Side-chain changes in a nanobody against ribosome-binding factor A

The target was ribosome-binding factor A from a candidate division Zixibacteria bacterium.

Target sequence: MREFSRKDRLSDQIKRETADILQNVLKDPRIGFVTITDVELTNDLRYAKIFYSVLGDESEKAQTGKALSNSLGVIQSELARRLNIRKAPLISFHLDTSAEYGAKMEKLFKKIEEERNERDDEGNSSRE

Starting nanobody, numbered sequentially along the chain: EVQLVESGGGLVQAGGSLRLSCVASGIDSDFDFAAWYRQPPGNERDWVATIYGERTFYADSVKGRFTVSRDNAKNTLYLQMNSLEPEDTATYYCWDGDDKIWGQGTLVTVSS

Modelled complex:
């Protein structure tokens, strides 16, 4: 129970600190459009998967991934300086496709809603 | 009582080489997770290189010129600096990632 609560707090701290490092320490324009969406820690707290989303097409996602990989060393060291644990977890970055999927679903719902409104010519009040 | 002591700094001409060493005392540090930083005169401390296990990472400004390594038998962290430029002038600090301690720094001056 106590170990579970610490894992959750450490995950939240890694999420916040990584976002700050990307925005305020690195100042790489290709990283500036990145959102940290989730952090998964192993139970032994030795490894952290940091999930991120990118606004952009496949080319921009690839460039962002390479920029993160190239900056991994500074991110690793800066994160370790900010954490209050002796052995900081080894980090890795993973593209979060669930946020992209959610955005695609939202666009599809808007499209369906617009088609319903066009079919329903007499019921302009039904848009709510 | 845990201390990190850097050495190997000095005055060198541009294009030259230096090797910095960092030795831990008071503990048996293996430098499994360690880094080098530098502070140019009048500027903030900048990251230079990181070693974590078998992986090494370098700032763009030093890639291909600097190499971080360790000698486990001597509990020593190294930074080999080749093709030095005046912009490399700084106080260089080692940092141990496990104990989160800094060394006292060693001054490197690169003259043109």
């Amino acid at each position: 129970m106590r170990e579970f609560s610490r894992k959750d707090r450490l995950s939240d701290q890694i999420k916040r600190e990584t976002a700050d490092i990307l925005q305020n320490v690195l100042k790489d324009p290709r990283i500036g459009f990145v959102t940290i969406t989730d952090v998964e820690l192993t139970n032994d707290l030795r490894y952290a998967k940091i999930f991120y989303s990118v606004l952009g097409d496949e080319s921009e996602k690839a460039q962002t991934g390479k920029a993160l990989s190239n900056s991994l060393g500074v991110i690793q060291s800066e994160l370790a300086r900010r954490l209050n644990i002796r052995k900081a977890p080894l980090i890795s970055f993973h593209l979060d496709t669930s946020a992209e999927y959610g955005a695609k679903m939202e666009k599809l719902f808007k499209k369906i809603e617009e088609e319903r409104n066009e079919r329903d010519d007499e019921g302009n009040s039904s848009r709510e | 009582e845990v201390q990190l002591v850097e050495s190997g700094g000095g005055l060198v001409q541009a294009g030259g080489s230096l090797r910095l060493s960092c030795v831990a005392s008071g503990i048996d540090s293996d430098f499994d997770f360690a880094a080098w930083y530098r502070q140019p005169p009048g500027n903030e401390r900048d990251w230079v290189a990181t070693i974590y296990g078998e992986r090494t990472f370098y700032a763009d400004s030093v890639k291909g010129r600097f190499t971080v390594s360790r000698d486990n038998a001597k509990n020593t962290l190294y930074l080999q600096m080749n093709s030095l430029e005046p912009e490399d002038t700084a106080t260089y600090y080692c940092w141990d990632g496990d104990d989160k301690i800094w060394g006292q720094g060693t001054l490197v001056t690169v003259s043109s």

All structures and effects on binding were computed with a model, and none was measured.

The first mutant put tyrosine in place of Asp98 and asparagine in place of Asp99 in the nanobody's CDR3. Neither aspartate had known partners, since the model could not place the starting design reliably. The pair was computed to be unfavorable. Its position was uncertain too, and the starting design remained the current lead.

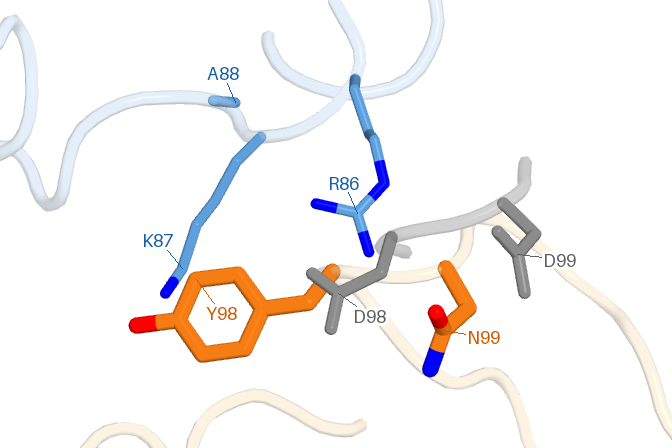
Tyr98 and Asn99 (orange) replace the aspartates (gray) near target Arg86, Lys87 and Ala88 (blue). Only one of the repeated predictions is pictured each time, with dashes for its possible hydrogen bonds; the text counts only contacts that most of the models share.

Asparagine in place of Asp32 removed a charge from CDR1, where no contacts could yet be assigned. This mutant was less likely to bind, by the model, and gave no dependable structure to explain why.

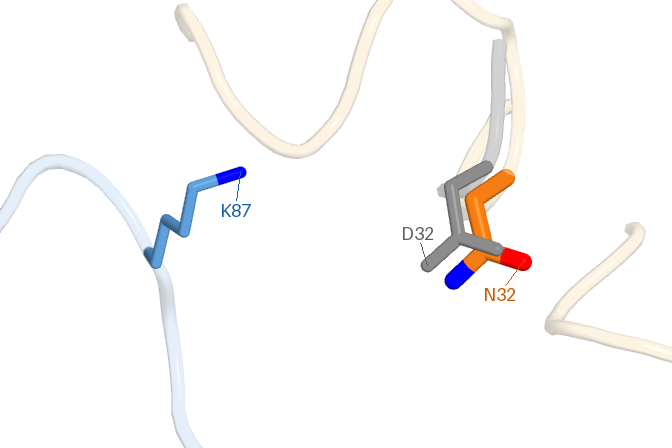
Asparagine in place of Asp32, with target Lys87.

Serine in place of Lys100 shortened a CDR3 side chain whose partners were likewise unknown. The change was computed to be unfavorable, and the binding geometry stayed unresolved.

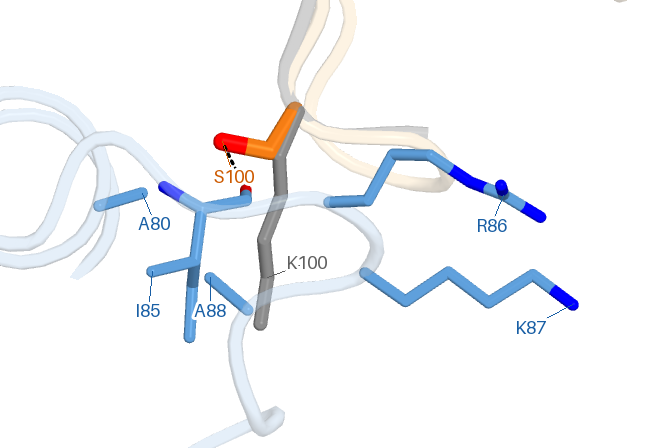
Serine in place of Lys100, with the old nanobody laid onto the new pose, near target Ala80, Ile85 and Arg86.

Glutamate in place of Gly97 came with tyrosine in place of Lys100, making CDR3 bulkier and more acidic. The model rated binding less likely. With no trustworthy contacts before or after, neither change could be singled out.

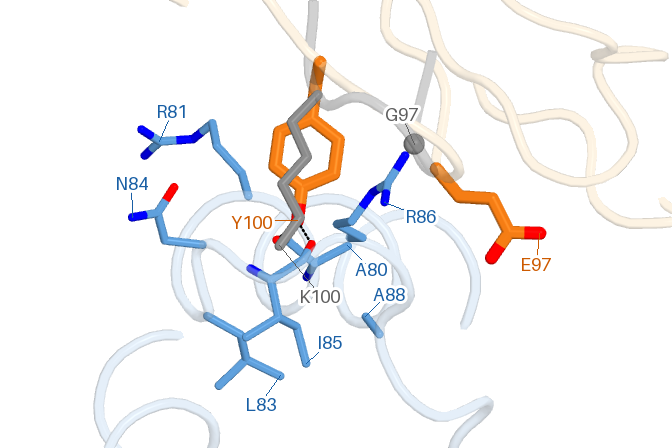
Glu97 and Tyr100 in place of glycine and lysine, near target Ala80, Arg81 and Arg86.

Tyrosine in place of Phe33 added a hydroxyl to a CDR1 ring with no established partner. The computed effect was unfavorable, and the complex remained too uncertain to interpret.

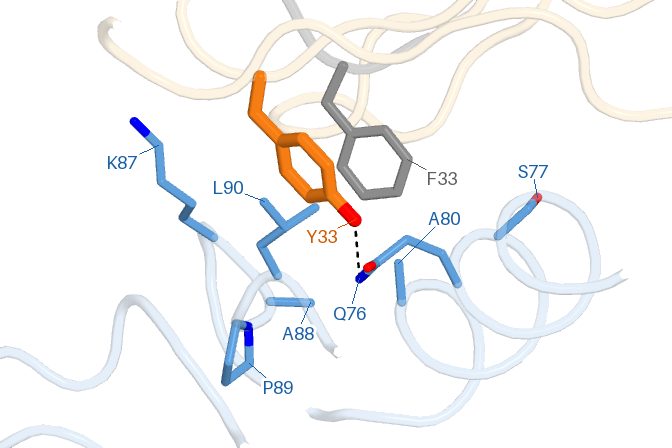
Tyrosine in place of Phe33, near target Gln76, Ser77 and Ala80.

Methionine in place of Lys100 kept a long, flexible side chain but dropped its charge. By the model, this mutant was less likely to bind. It too lacked a settled position, though the result hinted that length alone could not substitute for lysine.

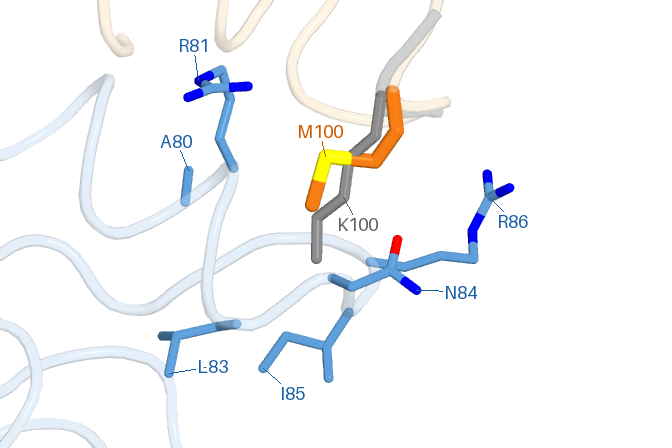
Methionine in place of Lys100, near target Ala80, Leu83 and Ile85.

Glutamate in place of Asp98, with glycine in place of Lys100, lengthened one CDR3 side chain and removed another. The combination was computed to be unfavorable, again with no reliable contacts on either side of the comparison.

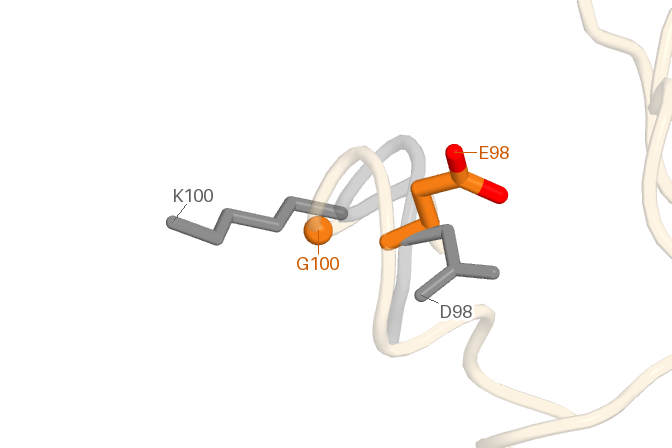
Glu98 and Gly100 in place of aspartate and lysine, with the old nanobody laid onto the new pose and no target residue close enough to draw.

In CDR2, whose contacts were also undefined, serine went in place of Thr50 and isoleucine in place of Tyr52. Binding became less likely, by the model, for no reason the uncertain structure could supply. The starting design was still the current lead.

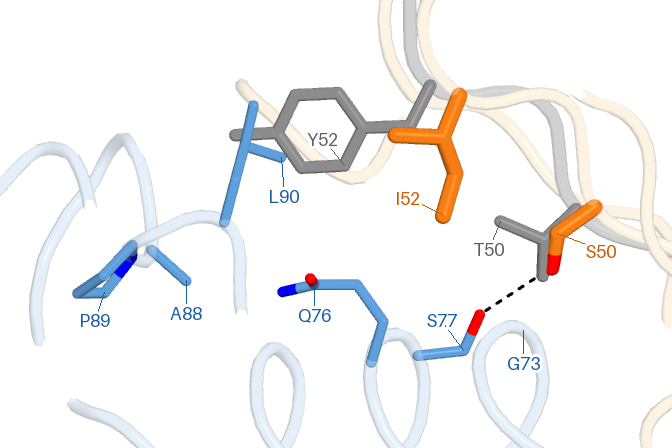
Ser50 and Ile52 in place of threonine and tyrosine, near target Gly73, Gln76 and Pro89.

Tryptophan in place of Phe57 enlarged a CDR2 ring that had no assignable partner. This change was computed to be strongly favorable, and the mutant became the current lead. The nanobody now took a definite position, with Trp57 against Leu72 and Gly73 of a target helix. Glycine leaves the helix backbone exposed, and the broad indole probably covered that flat patch better than a phenyl ring could.

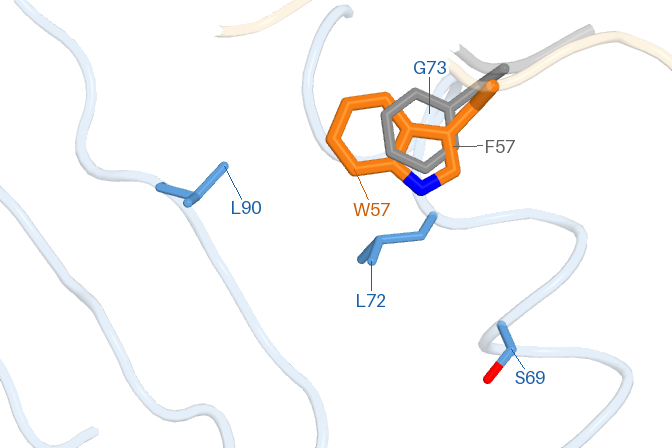
Tryptophan in place of Phe57, near target Leu72, Gly73 and Leu90.

Threonine in place of Arg55 in CDR2 was paired with leucine in place of Gly97. The arginine had rested against target Leu90, while the glycine only grazed target Arg86. The mutant was much less likely to bind, by the model, and could no longer be placed reliably. Threonine may have been too short to reach Leu90, though either change could have been responsible.

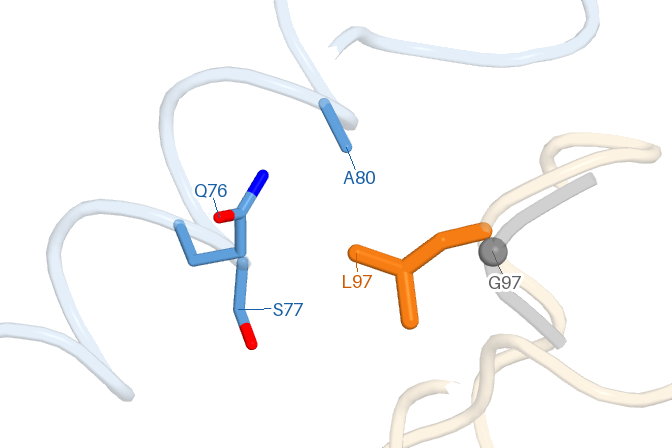
Leucine in place of Gly97, near target Gln76, Ser77 and Ala80.

Isoleucine went in place of both Phe33 and Trp95. The CDR1 phenylalanine had lain against target Gln76, Ser77 and Ala80, and the CDR3 tryptophan against target Ser77 and Arg81. The pair was computed to be favorable and joined Trp57 in the current lead.

Ile33 now met Lys87 and Ala88 in the target's loop, while Ile95 kept the contact with Arg81. Target Ser77 lost a hydrogen bond to the nanobody's Thr50 but gained a bond and close contact with framework Tyr37, and the nanobody's Tyr52 reached target Pro89. Trimming two large rings may have let the helix seat better, although their separate contributions were unknown.

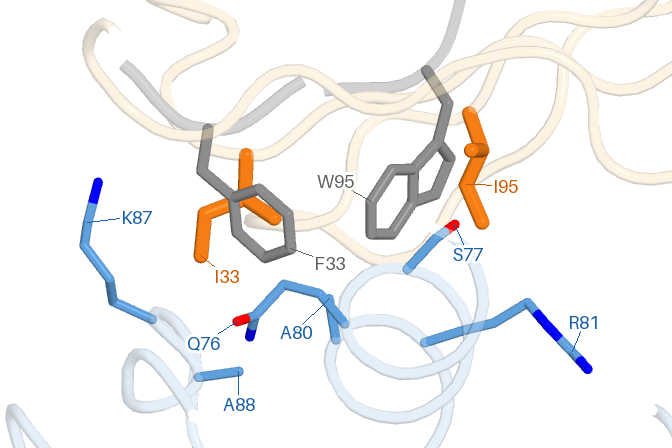
Isoleucines in place of Phe33 and Trp95, near target Ser77, Arg81, Lys87 and Ala88.

Valine in place of Thr50 came with tyrosine in place of Lys100. The threonine had touched target Gly73 and hydrogen-bonded to its backbone. The lysine had lain along target Arg81 and bonded to the backbone of target Ala80, Ile85 and Arg86. The computed effect was strongly unfavorable, and the nanobody lost its defined position. Valine lacks threonine's hydroxyl, and tyrosine cannot reproduce an ammonium group's bonds to several carbonyls at a helix end. Either loss might have sufficed.

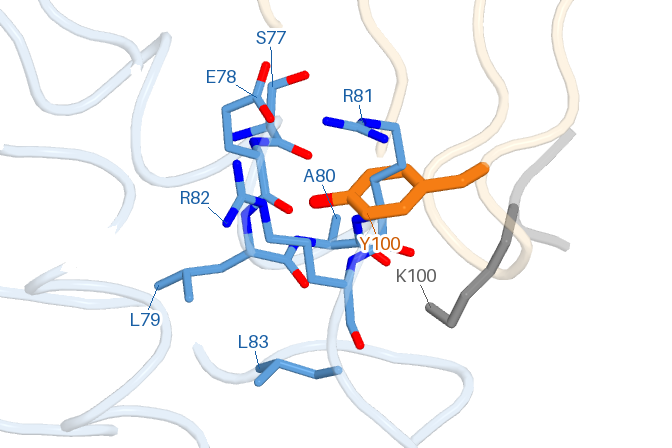
Tyrosine in place of Lys100, with the mutant laid onto the earlier design's pose, near target Ala80, Arg81 and Leu83.

Leucine in place of Gly97 returned, now with tyrosine in place of Asp99. The glycine had only brushed target Ala80 and Arg86, and the aspartate had formed a salt bridge with that arginine. This mutant was more likely to bind, by the model, and became the current lead.

Leu97 covered target Ser77, Ala80 and Arg81, while Tyr99 lay against target Arg86 and hydrogen-bonded to it. The nanobody's Asp98 gained contact with target Lys87, whereas Ile33 left target Ala88 and Tyr37 lay less closely against target Ser77. Leucine plausibly filled a gap beside the helix. Its acceptance here cast suspicion on Thr55 in the earlier pairing, though the surroundings had since changed.

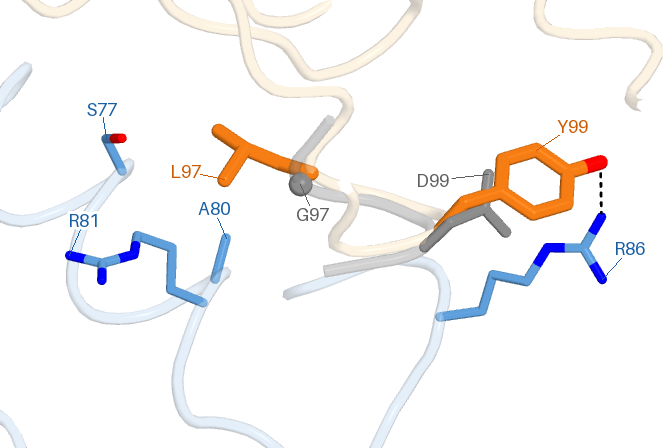
Leu97 and Tyr99 in place of glycine and aspartate, near target Ser77, Ala80, Arg81 and Arg86.

Isoleucine in place of Ala35 enlarged a CDR1 residue that had just reached target Ser77. The model computed this to be strongly unfavorable. Ile35 pressed against that serine, and the nanobody's Thr50 regained its bond to it. However, Tyr37 lost its hydrogen bonds to target Ser77 and Glu78, and Ile33 lost target Lys87. The extra bulk probably pushed the helix out of its seat.

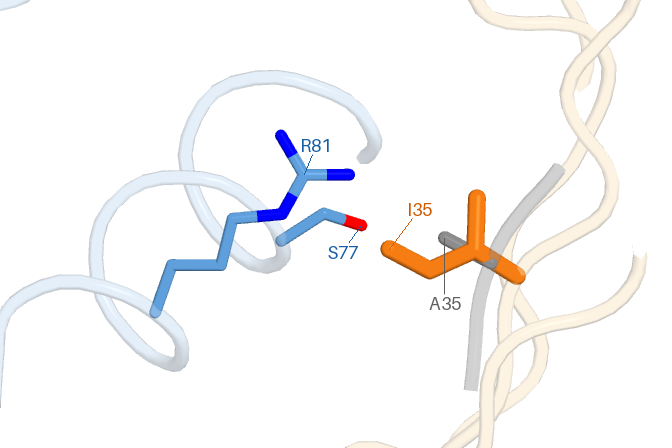
Isoleucine in place of Ala35, near target Ser77 and Arg81.

Glycine in place of Arg55 accompanied isoleucine in place of Leu97. The old residues had touched target Leu90 and the target helix at Ser77, Ala80 and Arg81, respectively. Binding was far less likely, by the model, and no dependable arrangement remained. Shortening Arg55 had again coincided with a large loss, but isoleucine's branching near the backbone may also have fitted poorly.

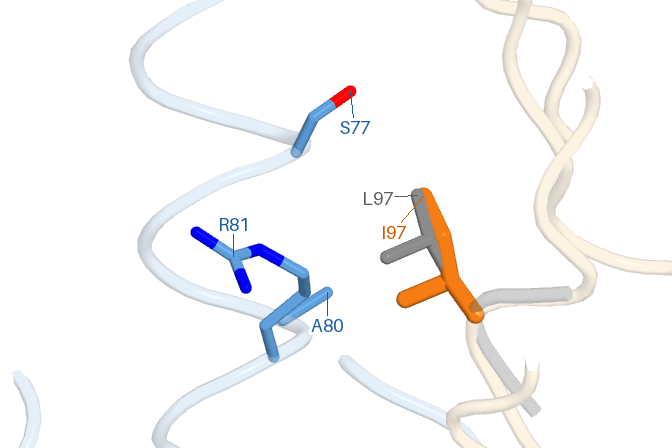
Isoleucine in place of Leu97, near target Ser77, Ala80 and Arg81.

Glycine went in place of Asp98 and asparagine in place of Tyr99. The aspartate had touched target Arg86 and Lys87, forming a salt bridge with the lysine, and the tyrosine had lain against and bonded to Arg86. The pair was computed to be about neutral, so the current lead stood. Gly98 scarcely reached Arg86, but Asn99 kept a hydrogen bond to it. The salt bridge and ring contact thus seemed dispensable, perhaps because they were exposed to solvent.

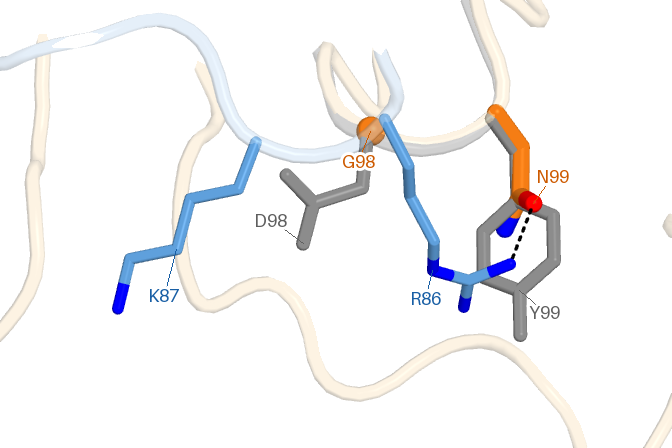
Gly98 and Asn99 in place of aspartate and tyrosine, near target Arg86 and Lys87.

Serine in place of Tyr52 removed a CDR2 ring that had nestled against target Gln76, Pro89 and Leu90, with hydrogen bonds to the backbone of target Ala88 and Leu90. The mutant was much less likely to bind, by the model. Ser52 made no lasting contact, and the nanobody's Ile33 lost target Lys87. The ring apparently both filled this site and carried the hydroxyl far enough to reach the backbone.

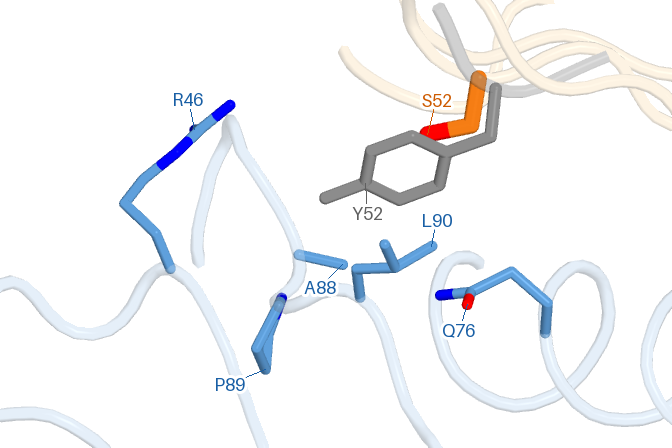
Serine in place of Tyr52, near target Gln76, Ala88, Pro89 and Leu90.

The best design overall carried Ile33, Trp57, Ile95, Leu97 and Tyr99. It had a confidently modelled interface and was far more likely to bind than the starting design, by the model.

Final nanobody: EVQLVESGGGLVQAGGSLRLSCVASGIDSDFDIAAWYRQPPGNERDWVATIYGERTWYADSVKGRFTVSRDNAKNTLYLQMNSLEPEDTATYYCIDLDYKIWGQGTLVTVSS

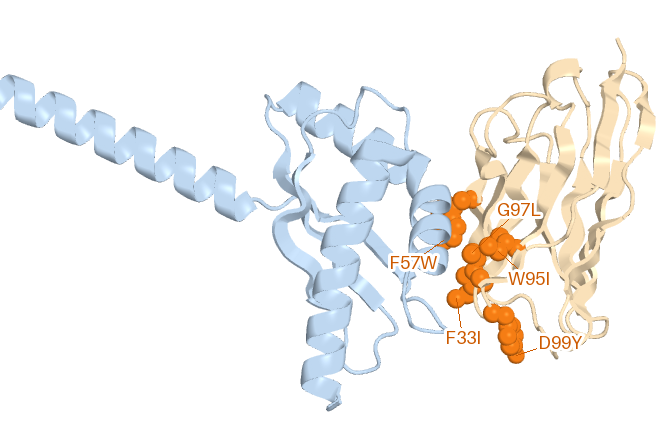
The final complex, with the target pale blue, the nanobody pale orange and the side chains that differ from the start as orange spheres.

The predictions favored a binder that covered the target helix from Leu72 to Arg81 and bonded to the backbone just beyond it. The clearest preferences were for tryptophan at nanobody position 57 over target Gly73, tyrosine at 52 beside target Pro89 and Leu90, and a small residue at 35, leaving Tyr37 free to bond with target Ser77 and Glu78.

Paired changes supported moderately sized aliphatic side chains at nanobody positions 33, 95 and 97, and suggested keeping Thr50 for its backbone bond and Arg55 for its reach to target Leu90. Lys100, finally bonded to the backbone of target Ala80, Leu83 and Ile85, was replaced only in mutants with poorer predictions. Positions 98 and 99 appeared more tolerant. The predictions weighed against crowding target Ser77, shortening Tyr52 or Arg55, and giving up hydrogen bonds to the target's backbone.